# Designing a minibinder against an Aeromonas S24 family peptidase

Target, an S24 family peptidase from Aeromonas: MTYQSDEFTTIPAYQVEASAGHGSQITDEAMAEQMAFRTDWLRREGFDPAKMAVIRAKGDSMEPTINDGDVILVRLKNGEAPRDGLYVLRLDGGLFVKRLQFDLGGVRIISDNPLYKSRDLSKAELAELDLVGRVVWAGKKF

Starting binder: ERLITMEEAREIIEKLLGGPTFKKLFEENGYYYALVEKGDYVYNVTIDKEGEVIFILRRRKKRKKQ

Folding the sequences together gives this model.
Amino acid sequence: MTYQSDEFTTIPAYQVEASAGHGSQITDEAMAEQMAFRTDWLRREGFDPAKMAVIRAKGDSMEPTINDGDVILVRLKNGEAPRDGLYVLRLDGGLFVKRLQFDLGGVRIISDNPLYKSRDLSKAELAELDLVGRVVWAGKKF
Amino acid sequence: ERLITMEEAREIIEKLLGGPTFKKLFEENGYYYALVEKGDYVYNVTIDKEGEVIFILRRRKKRKKQ
């Protein structure tokens, strides 16, 4: 038995390779993972599907908060100033999940895995980074 | 804490997918997480504390040989 289509909303995978570096890797999504969230849940949480994307986390830099291969739901950047929380950043063609922690003069970019060093940036330096969006939910890989 | 039992979570998924094969089913923090197979597909399903299916990932099983 399957749910009616109105019950679930498919959220698209984020295109990782905006530059030429890894573009073909994402297009191999012909491997055809289909990811959907219950529509009423999205509405209740305030997650507008048109402004969301799904990403598979890579690496261990956010362990134990987010593990390699976990599915994460991301609210794409919309011009609002970022605030404390988990974000997806594009660096050198790759996507990285980091925790942003703001203070009076800048922001600390944190990997939740303590084996990774944090970086302090000014707000001007952060504005030069390619901020993809805010992580709003994470699921489990199997 | 959670409002449904493990057996209720299993029943929800059985109804959803028409009697799939369970590979894993576990509870964590009041949510149920299931990995199940039906036909050519593998499903990763998340059920909340109230028994609502909130997330479904479906992918095709292994590629056919050459």
């Amino acid at each position: 038995m399957t749910y009616q289509s109105d019950e679930f909303t498919t959220i698209p995978a984020y295109q990782v390779e905006a530059s030429a570096g890894h573009g073909s890797q994402i297009t191999d999504e012909a491997m055809a993972e289909q990811m959907a969230f219950r529509t009423d849940w999205l509405r209740r949480e305030g997650f507008d599907p048109a402004k969301m994307a799904v990403i598979r986390a890579k690496g261990d830099s956010m362990e134990p908060t987010i593990n390699d291969g976990d599915v994460i739901l991301v609210r794409l950047k919309n011009g609002e100033a970022p605030r404390d929380g988990l974000y997806v950043l594009r660096l050198d063609g790759g996507l990285f999940v980091k925790r942003l922690q703001f203070d009076l003069g800048g922001v600390r970019i944190i990997s939740d895995n303590p084996l990774y060093k944090s970086r302090d940036l000014s707000k001007a330096e952060l504005a030069e980074l390619d901020l993809v969006g805010r992580v709003v939910w994470a699921g489990k890989k199997f | 804490e959670r409002l449904i039992t493990m057996e209720e979570a299993r029943e929800i998924i059985e109804k959803l997918l028409g009697g799939p094969t369970f590979k894993k089913l576990f509870e964590e923090n009041g949510y149920y997480y299931a990995l199940v197979e039906k036909g050519d597909y593998v499903y990763n399903v998340t059920i909340d504390k109230e028994g609502e299916v909130i997330f479904i990932l479906r992918r095709r099983k292994k590629r056919k040989k050459q």

All structures and binding outcomes here were computed rather than measured.

## Round 1: Lys15 to Ser, Arg58 to Ala

The binder's helical Lys15 had no steady target contact, while Arg58, in strand 4, made backbone and other hydrogen bonds to target Gln34. Put simply, these changes made the binder stick far less tightly in the prediction. No reliable bound structure emerged. Losing the arginine was a plausible cause, though it was not tested alone.

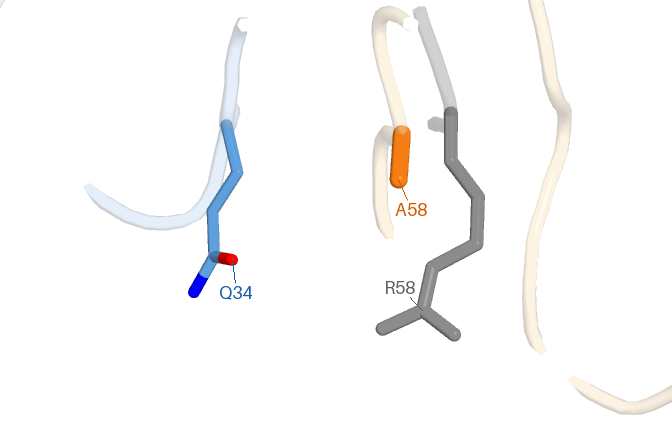
Arg58 to Ala near target Gln34, with the old side chain gray, the new one orange and target residues blue. Here and below, any dashes link polar atoms that lie close in one sampled model; the discussion ignores those that don't recur across predictions.

## Round 2: Glu1 to Ser, Lys49 to Leu

Neither binder loop residue touched the target steadily. The changes were predicted to benefit binding and were carried forward. Both replacements also lacked steady contacts, but binder Glu28, Tyr31 and Tyr33 gained contacts with target Lys140, Trp137 and Gly139, respectively. Any effect was presumably indirect.

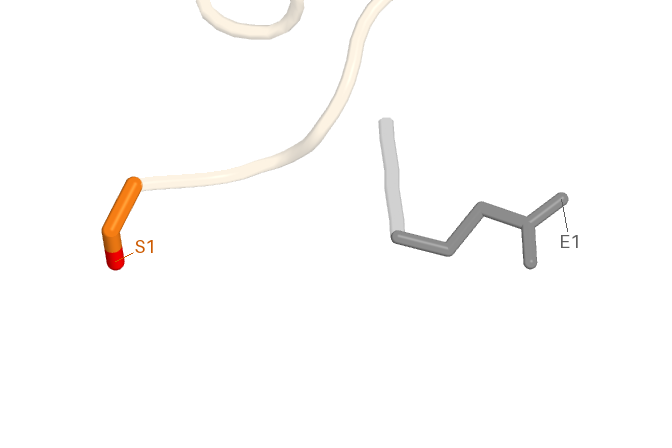
Glu1 to Ser, with the old binder laid onto the new pose and no target residue close enough to draw.

## Round 3: Leu16 to Phe, Phe26 to Val

The binder's helical Leu16 had no lasting contact, and Phe26, in strand 1, lay against target Phe142. The predicted hold became tighter, and both changes were kept. Val26 still touched Phe142, while Phe16 reached target Tyr3 and Phe8. Bringing a ring to these aromatic residues may have buried more nonpolar surface, although Val26 could also have contributed.

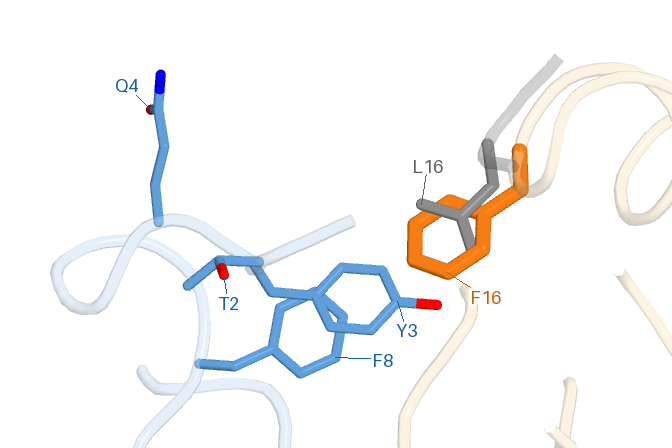
Leu16 to Phe beside target Tyr3 and Phe8.

## Round 4: Glu28 to Pro, Thr46 to Val

Binder Glu28, in strand 1, formed a salt bridge with target Lys140, and Thr46, in strand 3, grazed target Trp137. This variant's computed binding was weaker than that of the best design so far. Both replacements only brushed those partners, and contacts with target Lys141 and Phe142 were lost elsewhere. Proline has neither a charge nor a backbone NH, so it may have cost strand regularity as well as the salt bridge.

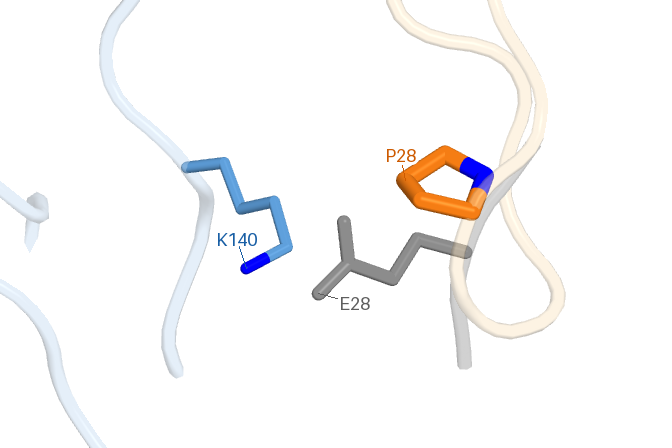
Glu28 to Pro near target Lys140.

## Round 5: Ile56 to Val, Leu57 to Glu

In binder strand 4, Ile56 touched target Tyr3 and Phe8 and paired backbones with Ala36, while Leu57 rested against target Glu33, Met35 and Lys141. The modelled variant gripped less tightly. Val56 lost Tyr3, and Glu57 kept Met35 and formed a salt bridge with target Arg56. That charge pair may not have repaid the loss of leucine's nonpolar bulk.

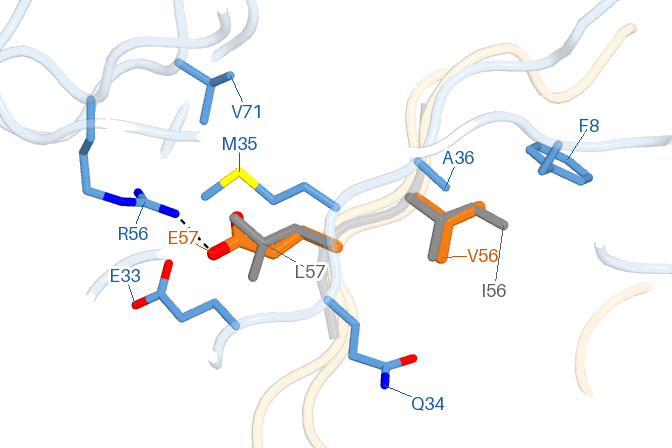
Ile56 to Val and Leu57 to Glu near target Phe8, Met35 and Arg56.

## Round 6: Tyr33 to Phe, Phe55 to Met

Binder Tyr33, in strand 2, covered target Gly139, Lys140 and Phe142. Binder Phe55, in strand 4, nestled among target Met35, Phe37, Val71 and Trp137. With these changes, binding was expected to be severely compromised. Phe33 preserved its contacts, whereas Met55 retained only Phe37, suggesting that a slender chain filled this hydrophobic pocket poorly.

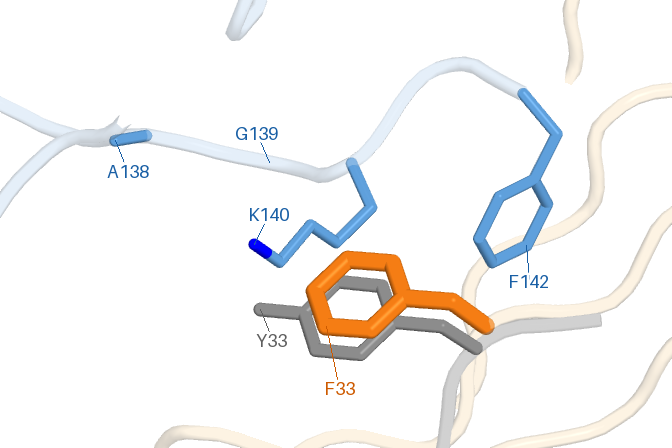
Tyr33 to Phe beside target Gly139, Lys140 and Phe142.

## Round 7: Val53 to Asp, Leu57 to Ser

The binder's loop residue Val53 touched target Phe8 and made a backbone hydrogen bond to target Arg38, while Leu57 met target Glu33, Met35 and Lys141. The pair made the binder stick much less tightly in the model, leaving no dependable pose. Both changes put polar groups where nonpolar ones had covered the target, and either could have been responsible.

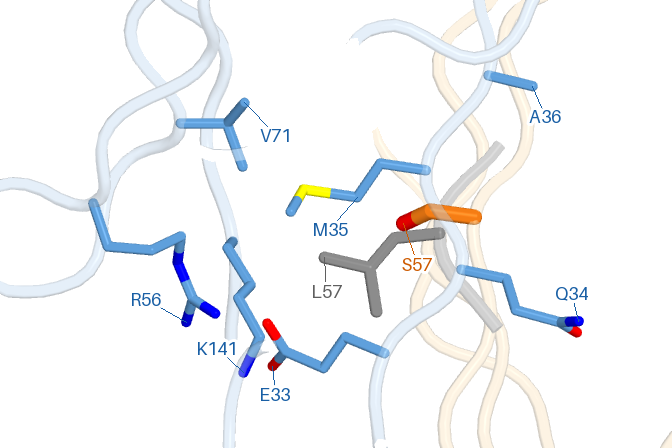
Leu57 to Ser near target Glu33, Met35 and Lys141, with the variant laid onto the earlier design's pose.

## Round 8: Tyr33 to Phe, Asn44 to Ala

Binder Tyr33 lay over target Gly139, Lys140 and Phe142. Binder Asn44, in strand 3, touched target Lys141 and hydrogen-bonded to the backbone of Phe142. The changes were predicted to be roughly neutral and were not kept. Phe33 held the same contacts, while Ala44 had no steady ones. The hydroxyl and the amide both seemed dispensable, which pointed to Met55 as the problem in round 6.

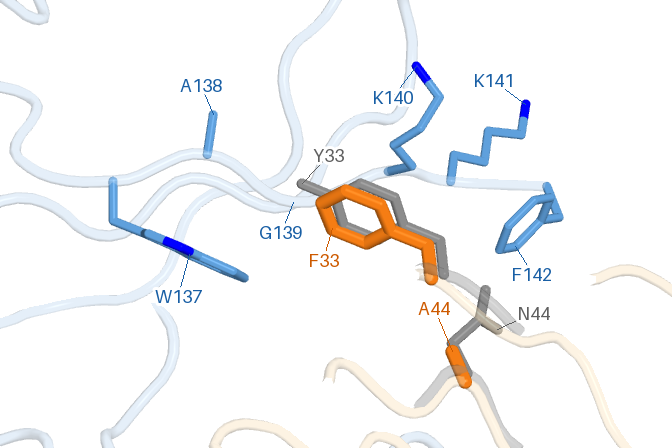
Tyr33 to Phe and Asn44 to Ala near target Lys140, Lys141 and Phe142.

## Round 9: Lys24 to Gln, Ile56 to Val, Leu57 to Glu

Binder Lys24, in strand 1, leaned on target Phe142. Binder Ile56 met target Tyr3, Phe8 and Ala36, and Leu57 met target Glu33, Met35 and Lys141. The computed hold was looser. Gln24 and Val56 kept their partners. Glu57 again paired with target Arg56 but also sat near the like-charged target Glu33, which may have offset the attraction.

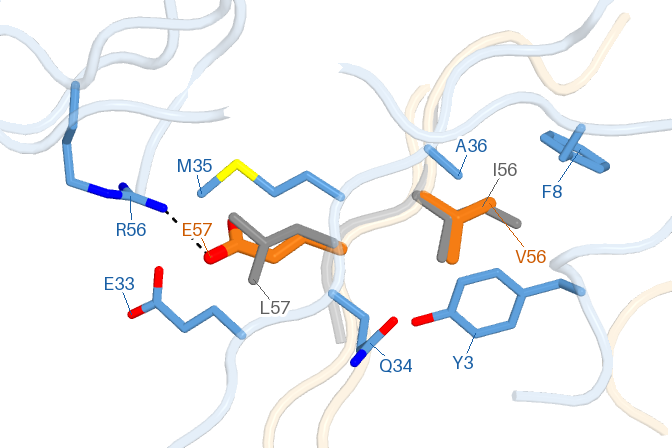
Ile56 to Val and Leu57 to Glu near target Phe8, Glu33 and Arg56.

## Round 10: Asn44 to Asp, Ile56 to Gly

Binder Asn44 contacted target Lys141 and Phe142, while Ile56 contacted target Tyr3, Phe8 and Ala36. Predicted binding was far weaker than for the best design so far, and the binder could not be placed reliably. Glycine removes side-chain packing and tends to destabilize strands, though the new charge at 44 might also have hurt.

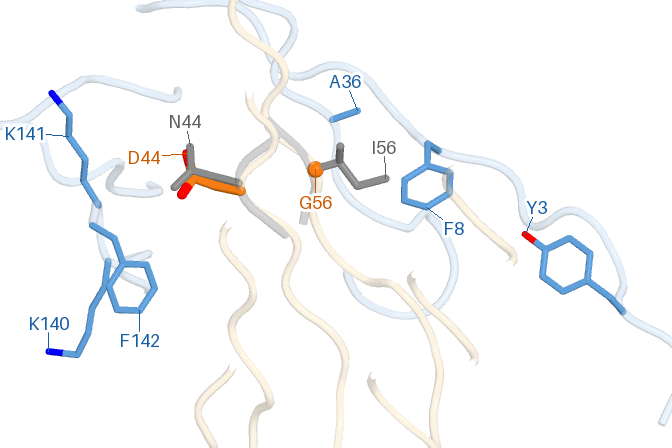
Asn44 to Asp and Ile56 to Gly near target Phe8, Ala36 and Phe142.

## Round 11: Glu7 to Ser, Asn44 to Val, Ile56 to Val

The binder's helical Glu7 had no steady contact. Binder Asn44 met target Lys141 and Phe142, and Ile56 met target Tyr3, Phe8 and Ala36. This form was predicted to grip far more tightly and became the best design so far. Ser7 stayed off the interface, Val44 rested on Phe142, and Val56 kept Phe8 and Ala36. Valine suits strands and offers a nonpolar surface to aromatic rings, which may have helped, but no change was isolated. Val56's presence here also cast suspicion on Glu57 in rounds 5 and 9.

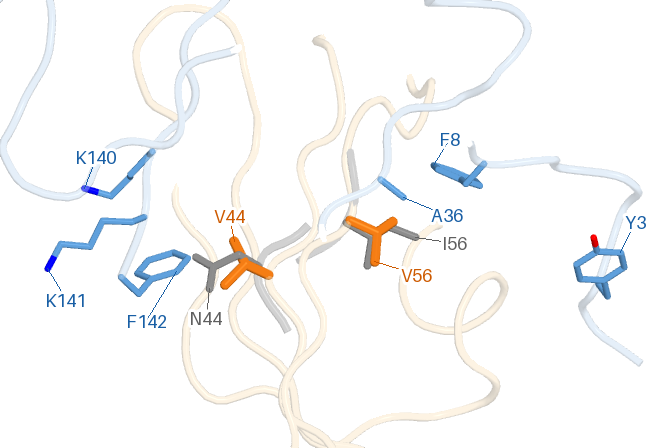
Asn44 to Val and Ile56 to Val near target Phe8, Ala36 and Phe142.

## Round 12: Glu52 to Asp, Leu57 to Gln

The binder's loop residue Glu52 lay along target Arg38 and formed salt bridges with it and Arg44, close to the like-charged Asp40. Binder Leu57 touched target Glu33 and Met35. The modelled binding was badly compromised. Asp52 kept only the Arg38 bridge, probably because it was shorter. Gln57 retained Met35 and hydrogen-bonded to target Arg56, but once more a polar replacement for leucine accompanied a loss.

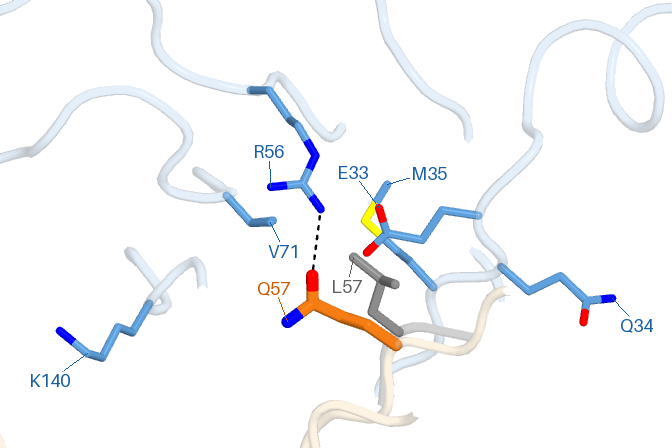
Leu57 to Gln near target Glu33, Met35 and Arg56.

## Round 13: Ser1 to Glu, Val56 to Ile

Both changes restored starting residues. Binder Ser1 had no steady contact, while Val56 touched target Phe8 and paired with Ala36. Put simply, the binder was predicted to stick far less tightly. Glu1 and Ile56 left the contacts unchanged, so these did not explain the drop.

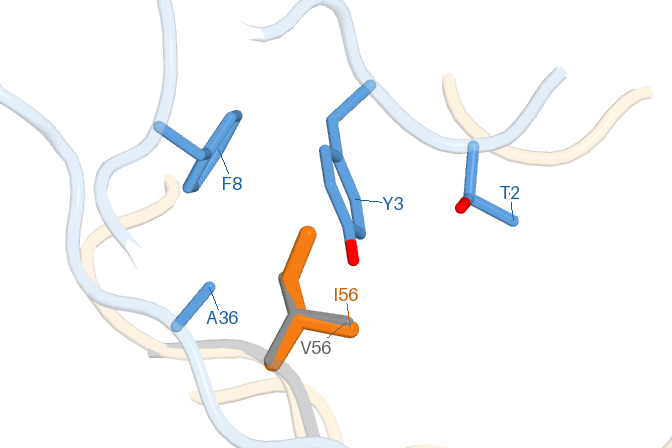
Val56 to Ile beside target Phe8 and Ala36.

## Round 14: Ile54 to Met, Arg59 to Leu

In binder strand 4, Ile54 paired backbones with target Arg38 and leaned against Trp41, while Arg59 touched target Glu33. The changes were predicted to be highly detrimental, and no trustworthy complex resulted. Losing a strand-favoring branched residue, or a positive charge beside an acid, could have been the cause.

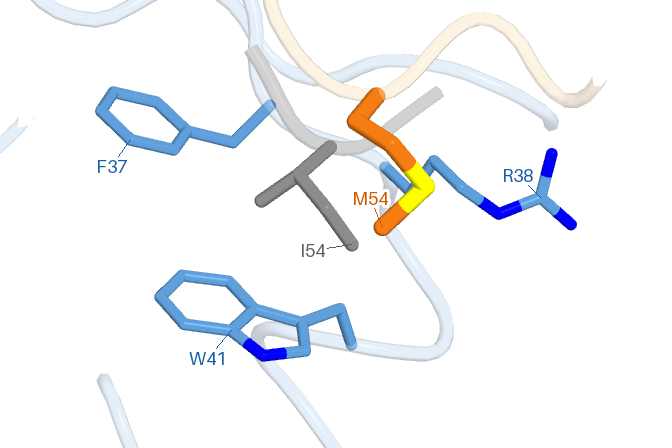
Ile54 to Met near target Arg38 and Trp41.

## Round 15: Ile54 to Met, Arg59 to Lys

Binder Ile54 again began against target Arg38 and Trp41, and Arg59 against target Glu33. The computed hold was much looser. Both replacements kept their partners, but other binder residues lost contacts with target Trp137, Gly139 and Lys140. Since keeping the charge at 59 did not restore predicted binding, the shared Met54 was a suspect, although arginine itself might have mattered.

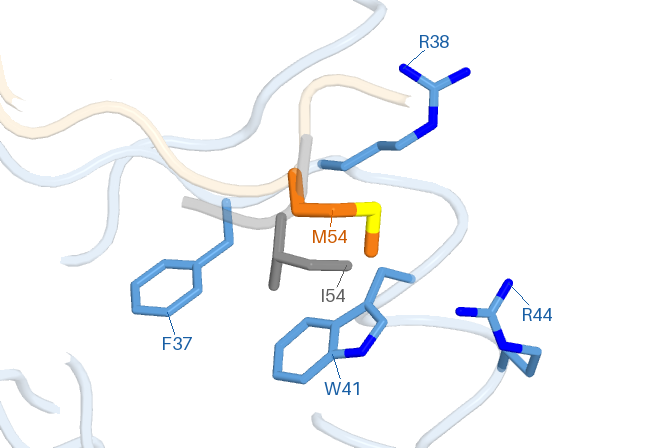
Ile54 to Met beside target Phe37, Arg38, Trp41 and Arg44.

## Round 16: Lys24 to Gln, Phe55 to Trp

Binder Lys24 touched target Phe142, and Phe55 sat among target Met35, Ala36, Phe37, Val71 and Trp137. Predicted binding fell far below that of the best design so far, with no credible pose. Gln24 had preserved its contact in round 9, so an oversized tryptophan in the pocket seemed the likelier cause.

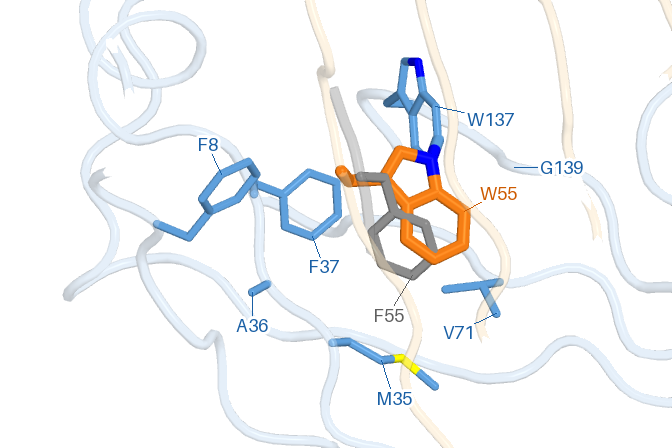
Phe55 to Trp among target Met35, Phe37, Val71 and Trp137.

## Round 17: Glu28 to Ile, Tyr31 to Arg

Binder Glu28 formed a salt bridge with target Lys140, and Tyr31, in strand 2, hydrogen-bonded to target Trp137. The variant was expected to grip far less tightly, and its placement was uncertain. Removing both polar partners while adding positive charge in the region of Lys140 may have been responsible.

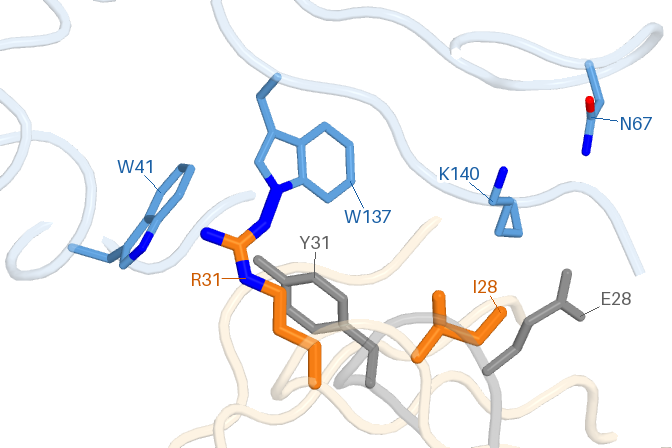
Glu28 to Ile and Tyr31 to Arg near target Trp137 and Lys140.

## What the target wants

The best design overall came from round 11 and carried the changes of rounds 2, 3 and 11. Its interface was modelled with confidence, and its predicted binding was far better than the starting binder's.

Final binder: SRLITMSEAREIIEKFLGGPTFKKLVEENGYYYALVEKGDYVYVVTIDLEGEVIFVLRRRKKRKKQ

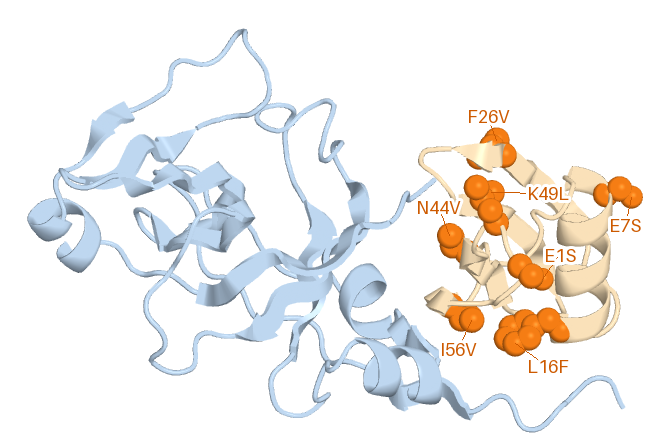
The final complex, with the target pale blue, the binder pale orange and side chains that differ from the start as orange spheres.

The predictions favored a binder strand pairing through positions 54, 56 and 58 with the backbones of target Arg38, Ala36 and Gln34. Along it, they favored binder Ile54 against target Trp41, Phe55 in the hydrophobic pocket and Leu57 over target Met35. Nonpolar binder Phe16, Val53 and Val56 covered target Phe8, while binder Lys24, Val26, Leu35, Val44 and an aromatic ring at 33 surrounded target Phe142.

Around these patches, the favored design matched binder Glu28 with target Lys140, Glu52 with target Arg38 and Arg44, and Lys62 with target Glu29. Binder Tyr31 and Arg58 hydrogen-bonded to target Trp137 and Gln34, respectively, and Arg59 met target Glu33.

The predictions disfavored variants with polar residues at binder position 57, methionine at 54, methionine or tryptophan at 55, glycine at 56, or loss of Glu28, Glu52 or Arg58. Because changes always came in combination, these preferences remained inferences.